Client: The target is class 1 fructose-1,6-bisphosphatase from Methanocorpusculum labreanum, and the binder is a 63-residue minibinder.

Target sequence: MRGSVFGFVPSFRIRFFASSTHIIDTMKTLQEYLSASHAPEDLGKIIMMIADQAGPIRSAFISNQNYAGSTNSSGEDQAEMDTWADTRITSVLQESGLVRSIASEEQEDITEMSPSAKYSVVMDPLDGSSLIKVNLTVGTIVGIYEGDVLQAGNKLRAAFYMLYGPLTTLTISLGNGVSIFAMNEEGTYVLLKENVRIPEGTLCGSGGLRPEWTEKHIQYMNAIECEGGKNRYSGSFVADFHQILEYGGVYAYPATKKSASGKLRLVFEINPIGFLAVQAGGAVSNGESSTLEIVPTKVHQRTPVYVGSKGMIAKIEAIR

Starting design: SREEEKRERLIGLFKIYVKKVERSIRKFIENGSNDDESYRQLIRELRMLFRLFIESVERLLEQ

Here is the predicted structure of the unmutated complex.
Amino acid sequence: MRGSVFGFVPSFRIRFFASSTHIIDTMKTLQEYLSASHAPEDLGKIIMMIADQAGPIRSAFISNQNYAGSTNSSGEDQAEMDTWADTRITSVLQESGLVRSIASEEQEDITEMSPSAKYSVVMDPLDGSSLIKVNLTVGTIVGIYEGDVLQAGNKLRAAFYMLYGPLTTLTISLGNGVSIFAMNEEGTYVLLKENVRIPEGTLCGSGGLRPEWTEKHIQYMNAIECEGGKNRYSGSFVADFHQILEYGGVYAYPATKKSASGKLRLVFEINPIGFLAVQAGGAVSNGESSTLEIVPTKVHQRTPVYVGSKGMIAKIEAIR
Amino acid sequence: SREEEKRERLIGLFKIYVKKVERSIRKFIENGSNDDESYRQLIRELRMLFRLFIESVERLLEQ
Repeated sequence: MRGSVFGFVPSFRIRFFASSTHIIDTMKTLQEYLSASHAPEDLGKIIMMIADQAGPIRSAFISNQNYAGSTNSSGEDQAEMDTWADTRITSVLQESGLVRSIASEEQEDITEMSPSAKYSVVMDPLDGSSLIKVNLTVGTIVGIYEGDVLQAGNKLRAAFYMLYGPLTTLTISLGNGVSIFAMNEEGTYVLLKENVRIPEGTLCGSGGLRPEWTEKHIQYMNAIECEGGKNRYSGSFVADFHQILEYGGVYAYPATKKSASGKLRLVFEINPIGFLAVQAGGAVSNGESSTLEIVPTKVHQRTPVYVGSKGMIAKIEAIR
Repeated sequence: SREEEKRERLIGLFKIYVKKVERSIRKFIENGSNDDESYRQLIRELRMLFRLFIESVERLLEQ
């Protein structure tokens, strides 16, 4: 049994009519995955259109450093790249006519697009963008709903993120488990891992300032550290979550004494990542219960978040 | 028709551009800065937004 659909490869060599067997099951592309998963046509097109922006986004990291010859503030360069990525993706979706509405971390309000379209998009176009100036890993976070954007995260039809690190990867679920793709030299996403499961583990990372952590959060973090948990906090939510997919553990951005709602945004950061975590056998919580059950009332709504291994989430929820 | 849909999409692209320009100018005003660097930063962002808009129009018209 073999597929011979993809026949042209090599460090060398030819193609083919044929054959050699395992070439046939080489690397399933993202497009082939969407087809094999029976993704509705418009859903698959929306996913591919956003996924295809990874190359342009990475190229713009260099271009935006050079715009107008500015050498002044790294903070302003970060803001320009946030705006660039948001504008690029929003425009591509508007050009398609396939999207009802979009909510974005970079947009104040919901942007209505094609009222008859079935799907709406929530996104963080450049998560961790403060790290661009120090050349650390950032990404794009996406959620897709049927209907409108202000729905609970457990209603997501699909969620994915692109991660811009040593590889360009795309991590996705359609509600059918989690798969990871990597972009090859030709710019095509090919399957790297399927059926991804978050193991139990003790990697930990927390945002916020320790003097401002609540006593509940301090107790939690101290317990993990006393058990030998390694600190893995980069400041990029999407990059830190990606480690947890492999090693297990927990990422947190807690309630703090100065901000009971924490920092991260429910709609376009927590819900897509939390959906992926649950689809990979992990969990996501505000410290009391699942964030995926919260119905957002505002696009920029914040909530505390703990995401990772089921056991780690059970531990924070057990602390009174 | 397809031409009518393309025209509606073009109008939509322009609305995105105007919203982004408005946001950029509003943020500049709210920060209250009047130095030369603040003006240069605003101008850089406006140039970037215009370039993105033109590229989007080009992609749409090539469909």

How does the binder sit?

Consultant: Two binder helices lie against the target helix running from about E76 to S96. On the first, binder L13 and I16 rest near target Q94, while K20 and R23 form salt bridges with target D86 and E106. On the second, binder M48 and L52 meet target W84, and S56 and R59 engage target E95. Every residue we discuss numbered above 63 is the target's. All structures and binding outcomes here are computed predictions, not measurements. Each variant is compared with its parent, the best design so far.

Client: Take Q41→N/S56→N. Binder Q41 rests against target E76, and S56 hydrogen-bonds to target S91 and E95.

Consultant: That is a large predicted loss, and the parent stays. The variant cannot be placed reliably on the target. Asparagine shortens the reach at 41 and adds bulk at 56, but either replacement could be responsible.

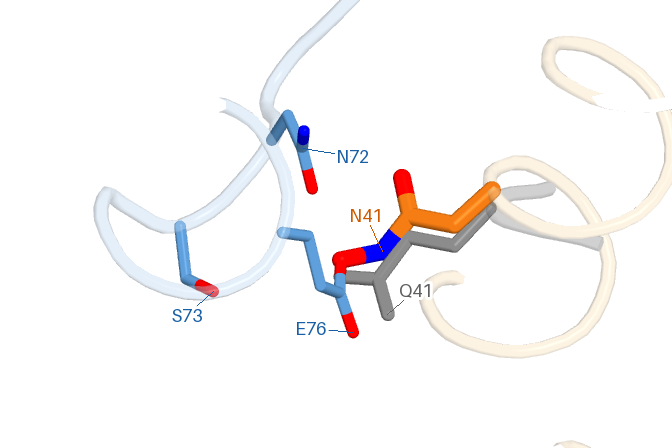
Q41→N near target N72, S73 and E76, with the old side chain gray, the new one orange and target residues blue. These views use one predicted model apiece and draw its polar contacts as dashes; only those that persist from model to model count as bonds in the text.

Client: What about R9→Y? The arginine hydrogen-bonds to the backbone of target E95 and lies against S96 and G97.

Consultant: A predicted loss, so R9 stays. Tyrosine touches all three residues but lacks the hydrogen bond, and binder S56 loses its bond to E95. New contacts elsewhere, including a salt bridge from binder E55 to target R88, apparently do not compensate. Arginine may better suit the exposed carbonyls at this helix end.

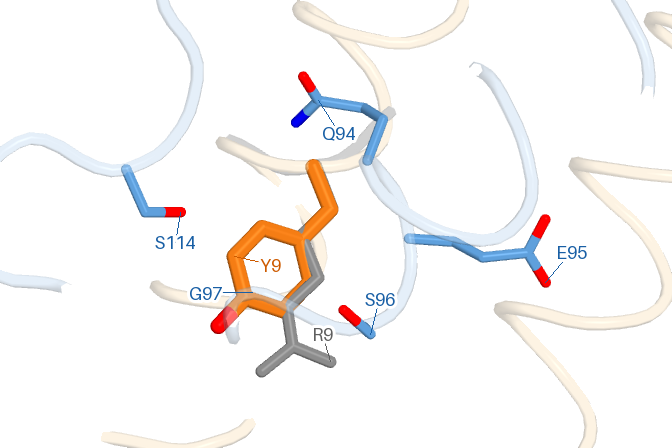
R9→Y beside target E95, S96 and G97.

Client: And E37→A/S56→A? E37 touches target N72, and S56 has its bonds to S91 and E95.

Consultant: Predicted binding is about unchanged, and the parent is kept. A37 has no lasting contact, and A56 only grazes the serine's partners. Neither original side chain seems essential here.

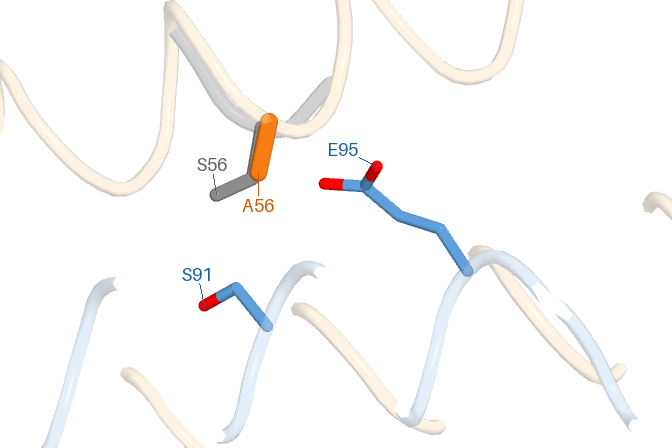
S56→A beside target S91 and E95.

Client: How does R23→Y/M48→H fare? R23 bonds to both the side chain and backbone of target E106, while M48 nestles against E80, T83 and W84.

Consultant: It suffers a large predicted loss and is dropped. No dependable binding arrangement emerges. A rigid, polar histidine may fit poorly where flexible methionine lay, though this pair cannot separate the two effects.

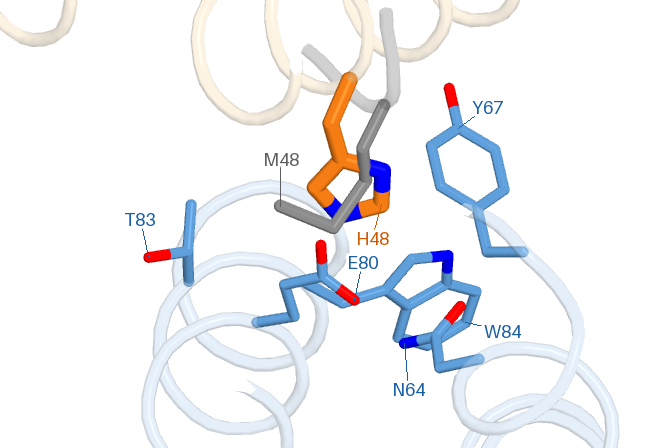
M48→H among target E80, T83 and W84.

Client: Consider L52→Q/Q63→A. L52 sits against target W84 and T87, and the binder's terminal Q63 just brushes E95.

Consultant: The result is a predicted loss, so neither is kept. Q52 retains both neighbors and adds a hydrogen bond to the W84 backbone, while A63 makes no steady contact. Burying a polar amide probably costs more than that bond repays, although Q52 is not tested alone.

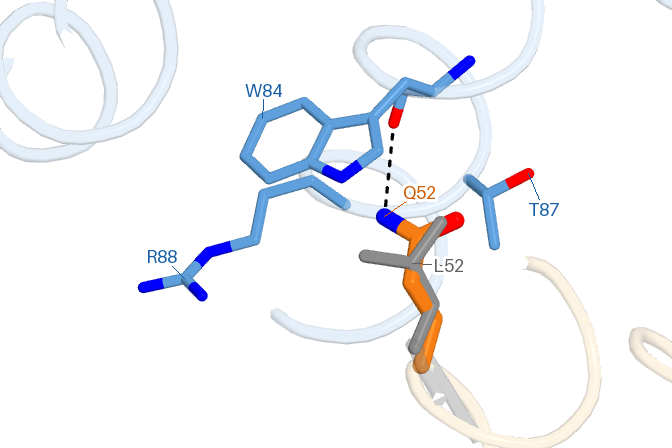
L52→Q beside target W84, T87 and R88.

Client: What does R23→M do alone, given the arginine's bonds to target E106?

Consultant: The prediction hardly moves, and the parent stands. Methionine only skims E106, while binder Q63 gains a hydrogen bond to the target E95 backbone. The salt bridge looks dispensable, which casts suspicion on M48→H in the earlier pair, though tyrosine at 23 could bring its own trouble.

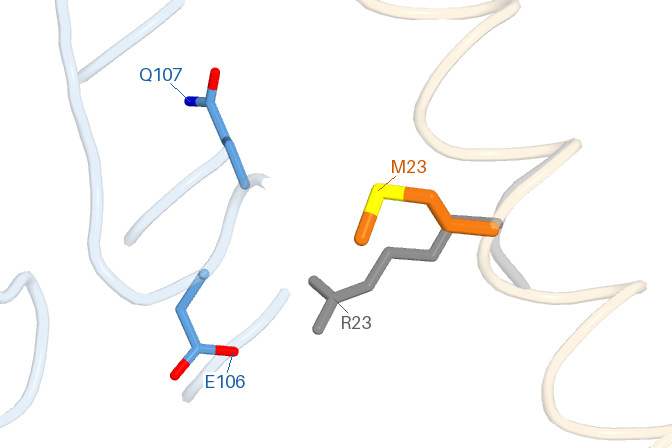
R23→M near target E106 and Q107.

Client: And E37→Q, at the contact with target N72?

Consultant: Essentially no predicted change, so E37 remains. Glutamine loses the N72 contact, binder K19 loses its hydrogen bond to target T111, and L52 picks up target R88. As with alanine, removing this charge seems to matter little.

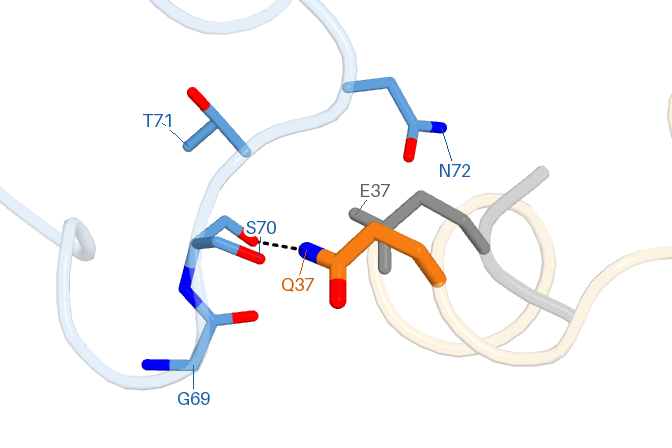
E37→Q near the target loop from G69 to N72.

Client: What about S56→G/R59→Q? S56 bonds to target S91 and E95, and R59 forms a salt bridge with E95 while lying near the positive R88.

Consultant: A large predicted loss rules it out, and no trustworthy pose remains. Glycine tends to destabilize helices and glutamine cannot form the salt bridge, so either or both may loosen this end.

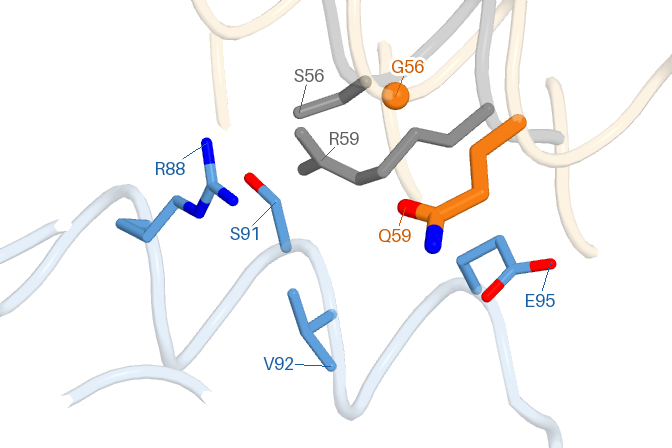
S56→G/R59→Q near target R88, S91 and E95.

Client: And E37→F/R59→L, replacing the residues that meet target N72 and E95?

Consultant: This too is a large predicted loss, with no reliable placement, and the parent stays. Position 37 tolerates alanine and glutamine, and both variants lacking R59 do badly. That suggests the E95 salt bridge matters, without clearing the bulky phenylalanine.

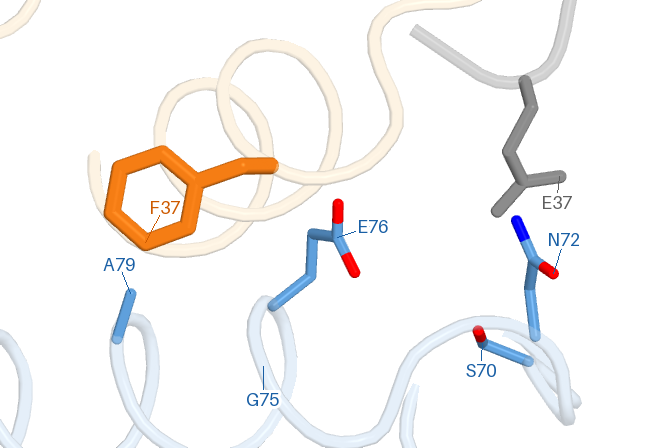
E37→F laid onto the earlier design's pose, near target N72, E76 and A79.

Client: How about Q41→F/E45→M? Q41 lies against target E76, and E45 makes only glancing contact with T83.

Consultant: It brings a predicted gain and becomes the parent. F41 keeps the E76 contact, and M45 settles against target E80 and T83. Nonpolar side chains may cover this stretch better, and removing E45 may ease repulsion from its acidic residues. The credit belongs to the pair.

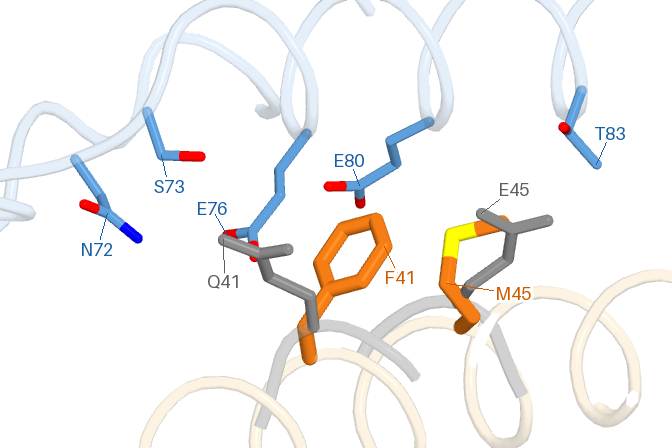
Q41→F/E45→M beside target E76, E80 and T83.

Client: On that parent, what does E5→Q do? E5 has no regular partner on the target.

Consultant: Predicted binding stays level, and the replacement is not adopted. Q5 has no partner either, as expected away from the interface.

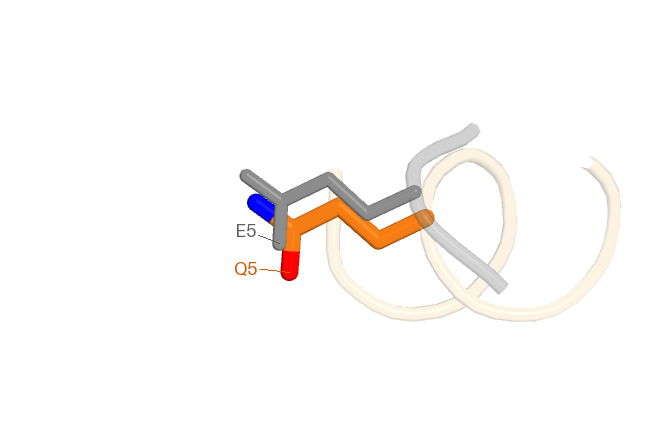
E5→Q, with no target residue close enough to draw.

Client: And M48→W, where methionine meets target E80, T83 and W84?

Consultant: The predicted loss is large, so M48 stays. Tryptophan still touches T83 and W84 but gives up E80. This single replacement shows that the position is sensitive, probably because a broad, rigid ring cannot follow the surface as methionine does.

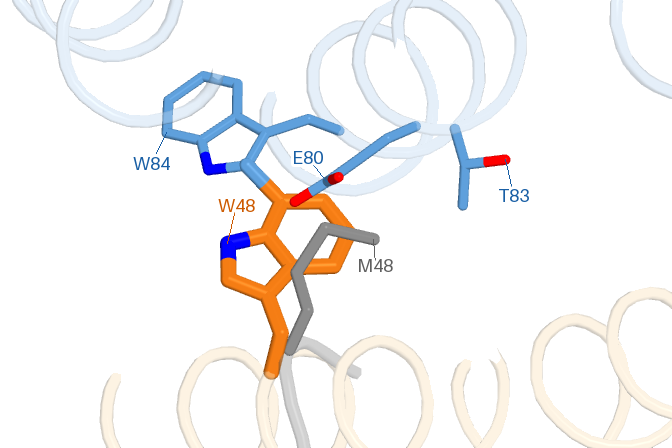
M48→W beside target E80, T83 and W84.

Client: Take L13→Q/F41→N. L13 lies across target S91, Q94 and E95, and F41 rests on E76.

Consultant: That gives a large predicted loss and is set aside. Both new residues keep those neighbors, and Q13 and binder Y17 even gain hydrogen bonds to S91, while binder R9 slips off S96 and G97. Lost nonpolar burial at either replaced position may outweigh the added bonds.

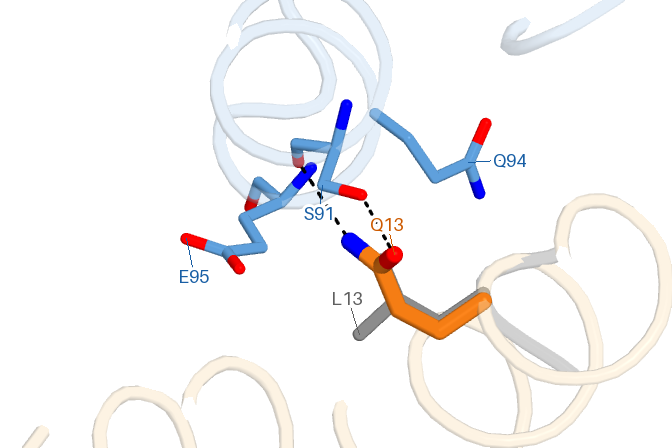
L13→Q beside target S91, Q94 and E95.

Client: What about the charge reversal E8→K? E8 only grazes target Q94.

Consultant: It is predicted to be about neutral, leaving the parent in place. K8 grazes Q94 too, and binder E37 gains a hydrogen bond to target T71. Charge seems unimportant at this peripheral position.

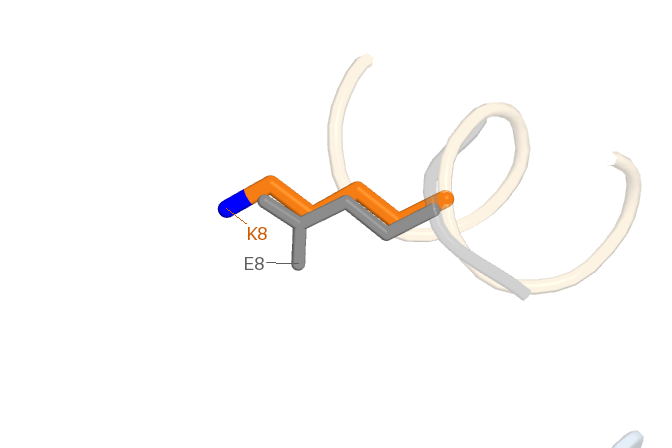
E8→K, with no target residue near enough to be shown.

Client: And K19→M? In this parent, the lysine makes only faint contact with target T111.

Consultant: A predicted gain, so M19 joins F41 and M45 in the parent. Methionine lies against target Q107, and binder L49 now reaches T87. An uncharged, flexible chain is probably easier than lysine to tuck against this loop.

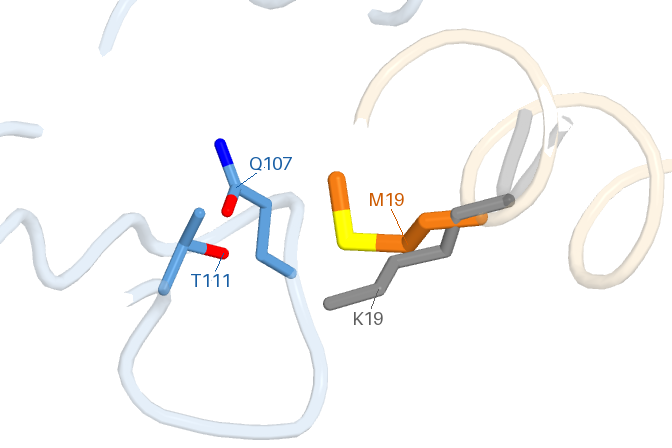
K19→M near target Q107 and T111.

Client: How does Y17→L/S56→A do? Y17 has no persistent target contact, and S56 hydrogen-bonds to E95.

Consultant: It shows a large predicted loss and is not kept. Its position on the target is uncertain. Since A56 is tolerated in an earlier variant, Y17→L is the likelier cause, although the parent differs. Tyrosine may support the binder's own helices.

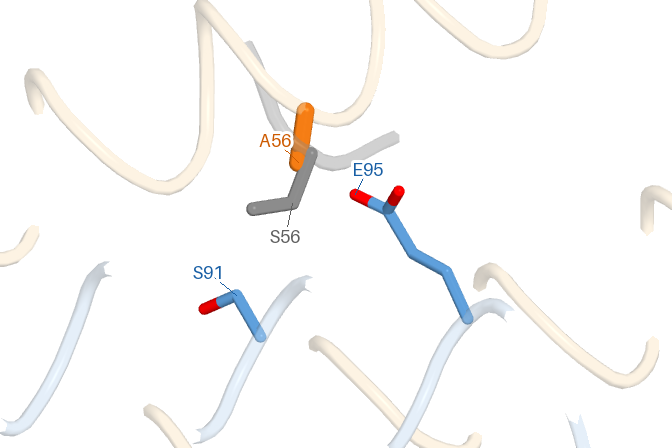
S56→A near target S91 and E95.

Client: And G12→E/R26→Y? G12 lightly touches target Q94, and R26 forms a salt bridge with E108.

Consultant: The parent stays, as this is a large predicted loss. The binder adopts a different pose, with E12 still just brushing Q94 and Y26 lacking a steady partner. The missing salt bridge or the new bulk and charge at 12 could be responsible; the contacts do not settle which.

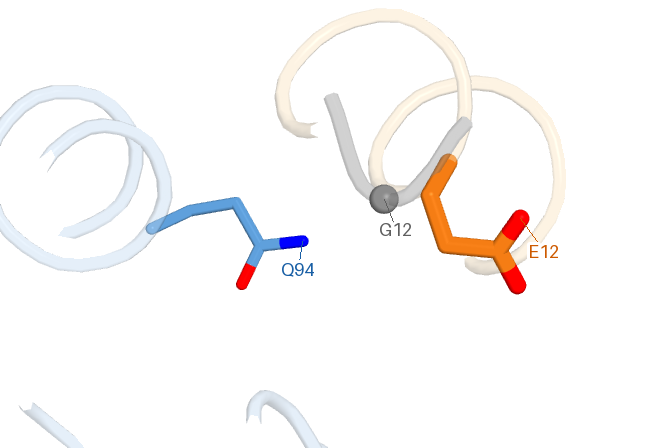
G12→E near target Q94.

Client: Which design is best overall?

Consultant: The one carrying K19→M/Q41→F/E45→M, a large predicted gain over the start, with a confidently modelled interface.

Final design: SREEEKRERLIGLFKIYVMKVERSIRKFIENGSNDDESYRFLIRMLRMLFRLFIESVERLLEQ

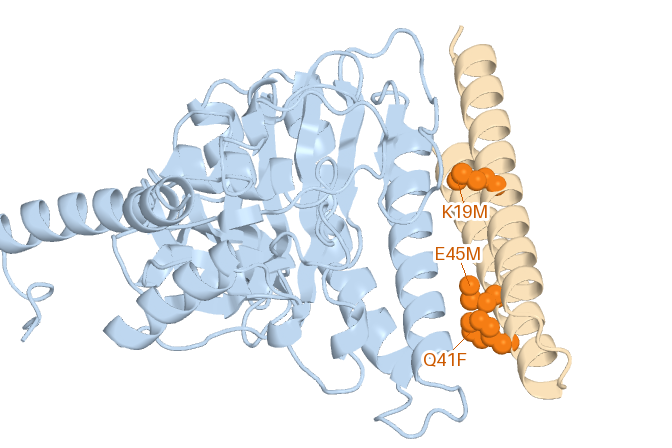
The final complex, with the target pale blue, the binder pale orange and side chains that differ from the start as orange spheres.

Client: So what does this target want from a binder?

Consultant: The predictions favor nonpolar cover along the target helix, despite its many polar residues. Binder F41 and M45 together cover target E76, E80 and T83. Flexible M48 and aliphatic L52 meet W84, L49 touches T87, and L13 and I16 lie along the stretch from T90 to E95. Methionine at 19 extends the cover to target Q107.

Around that strip, basic binder residues meet target acids: K20 with D86, R23 with E106, R26 with E108, R44 with E80 and R59 with E95. The predictions favor keeping R9 at the end of the target helix and, on evidence from paired replacements only, R59, R26, G12 and Y17. Binder I16, K20, R44 and L49 are never varied, so their roles rest on contacts alone. Positions 5, 8, 23 and 37 accept some changes, and 56 can accept alanine in at least one setting.

The predictions disfavor a bulky ring at 48 and variants that put polar amides in place of nonpolar side chains at 13, 41 or 52, even when new hydrogen bonds appear.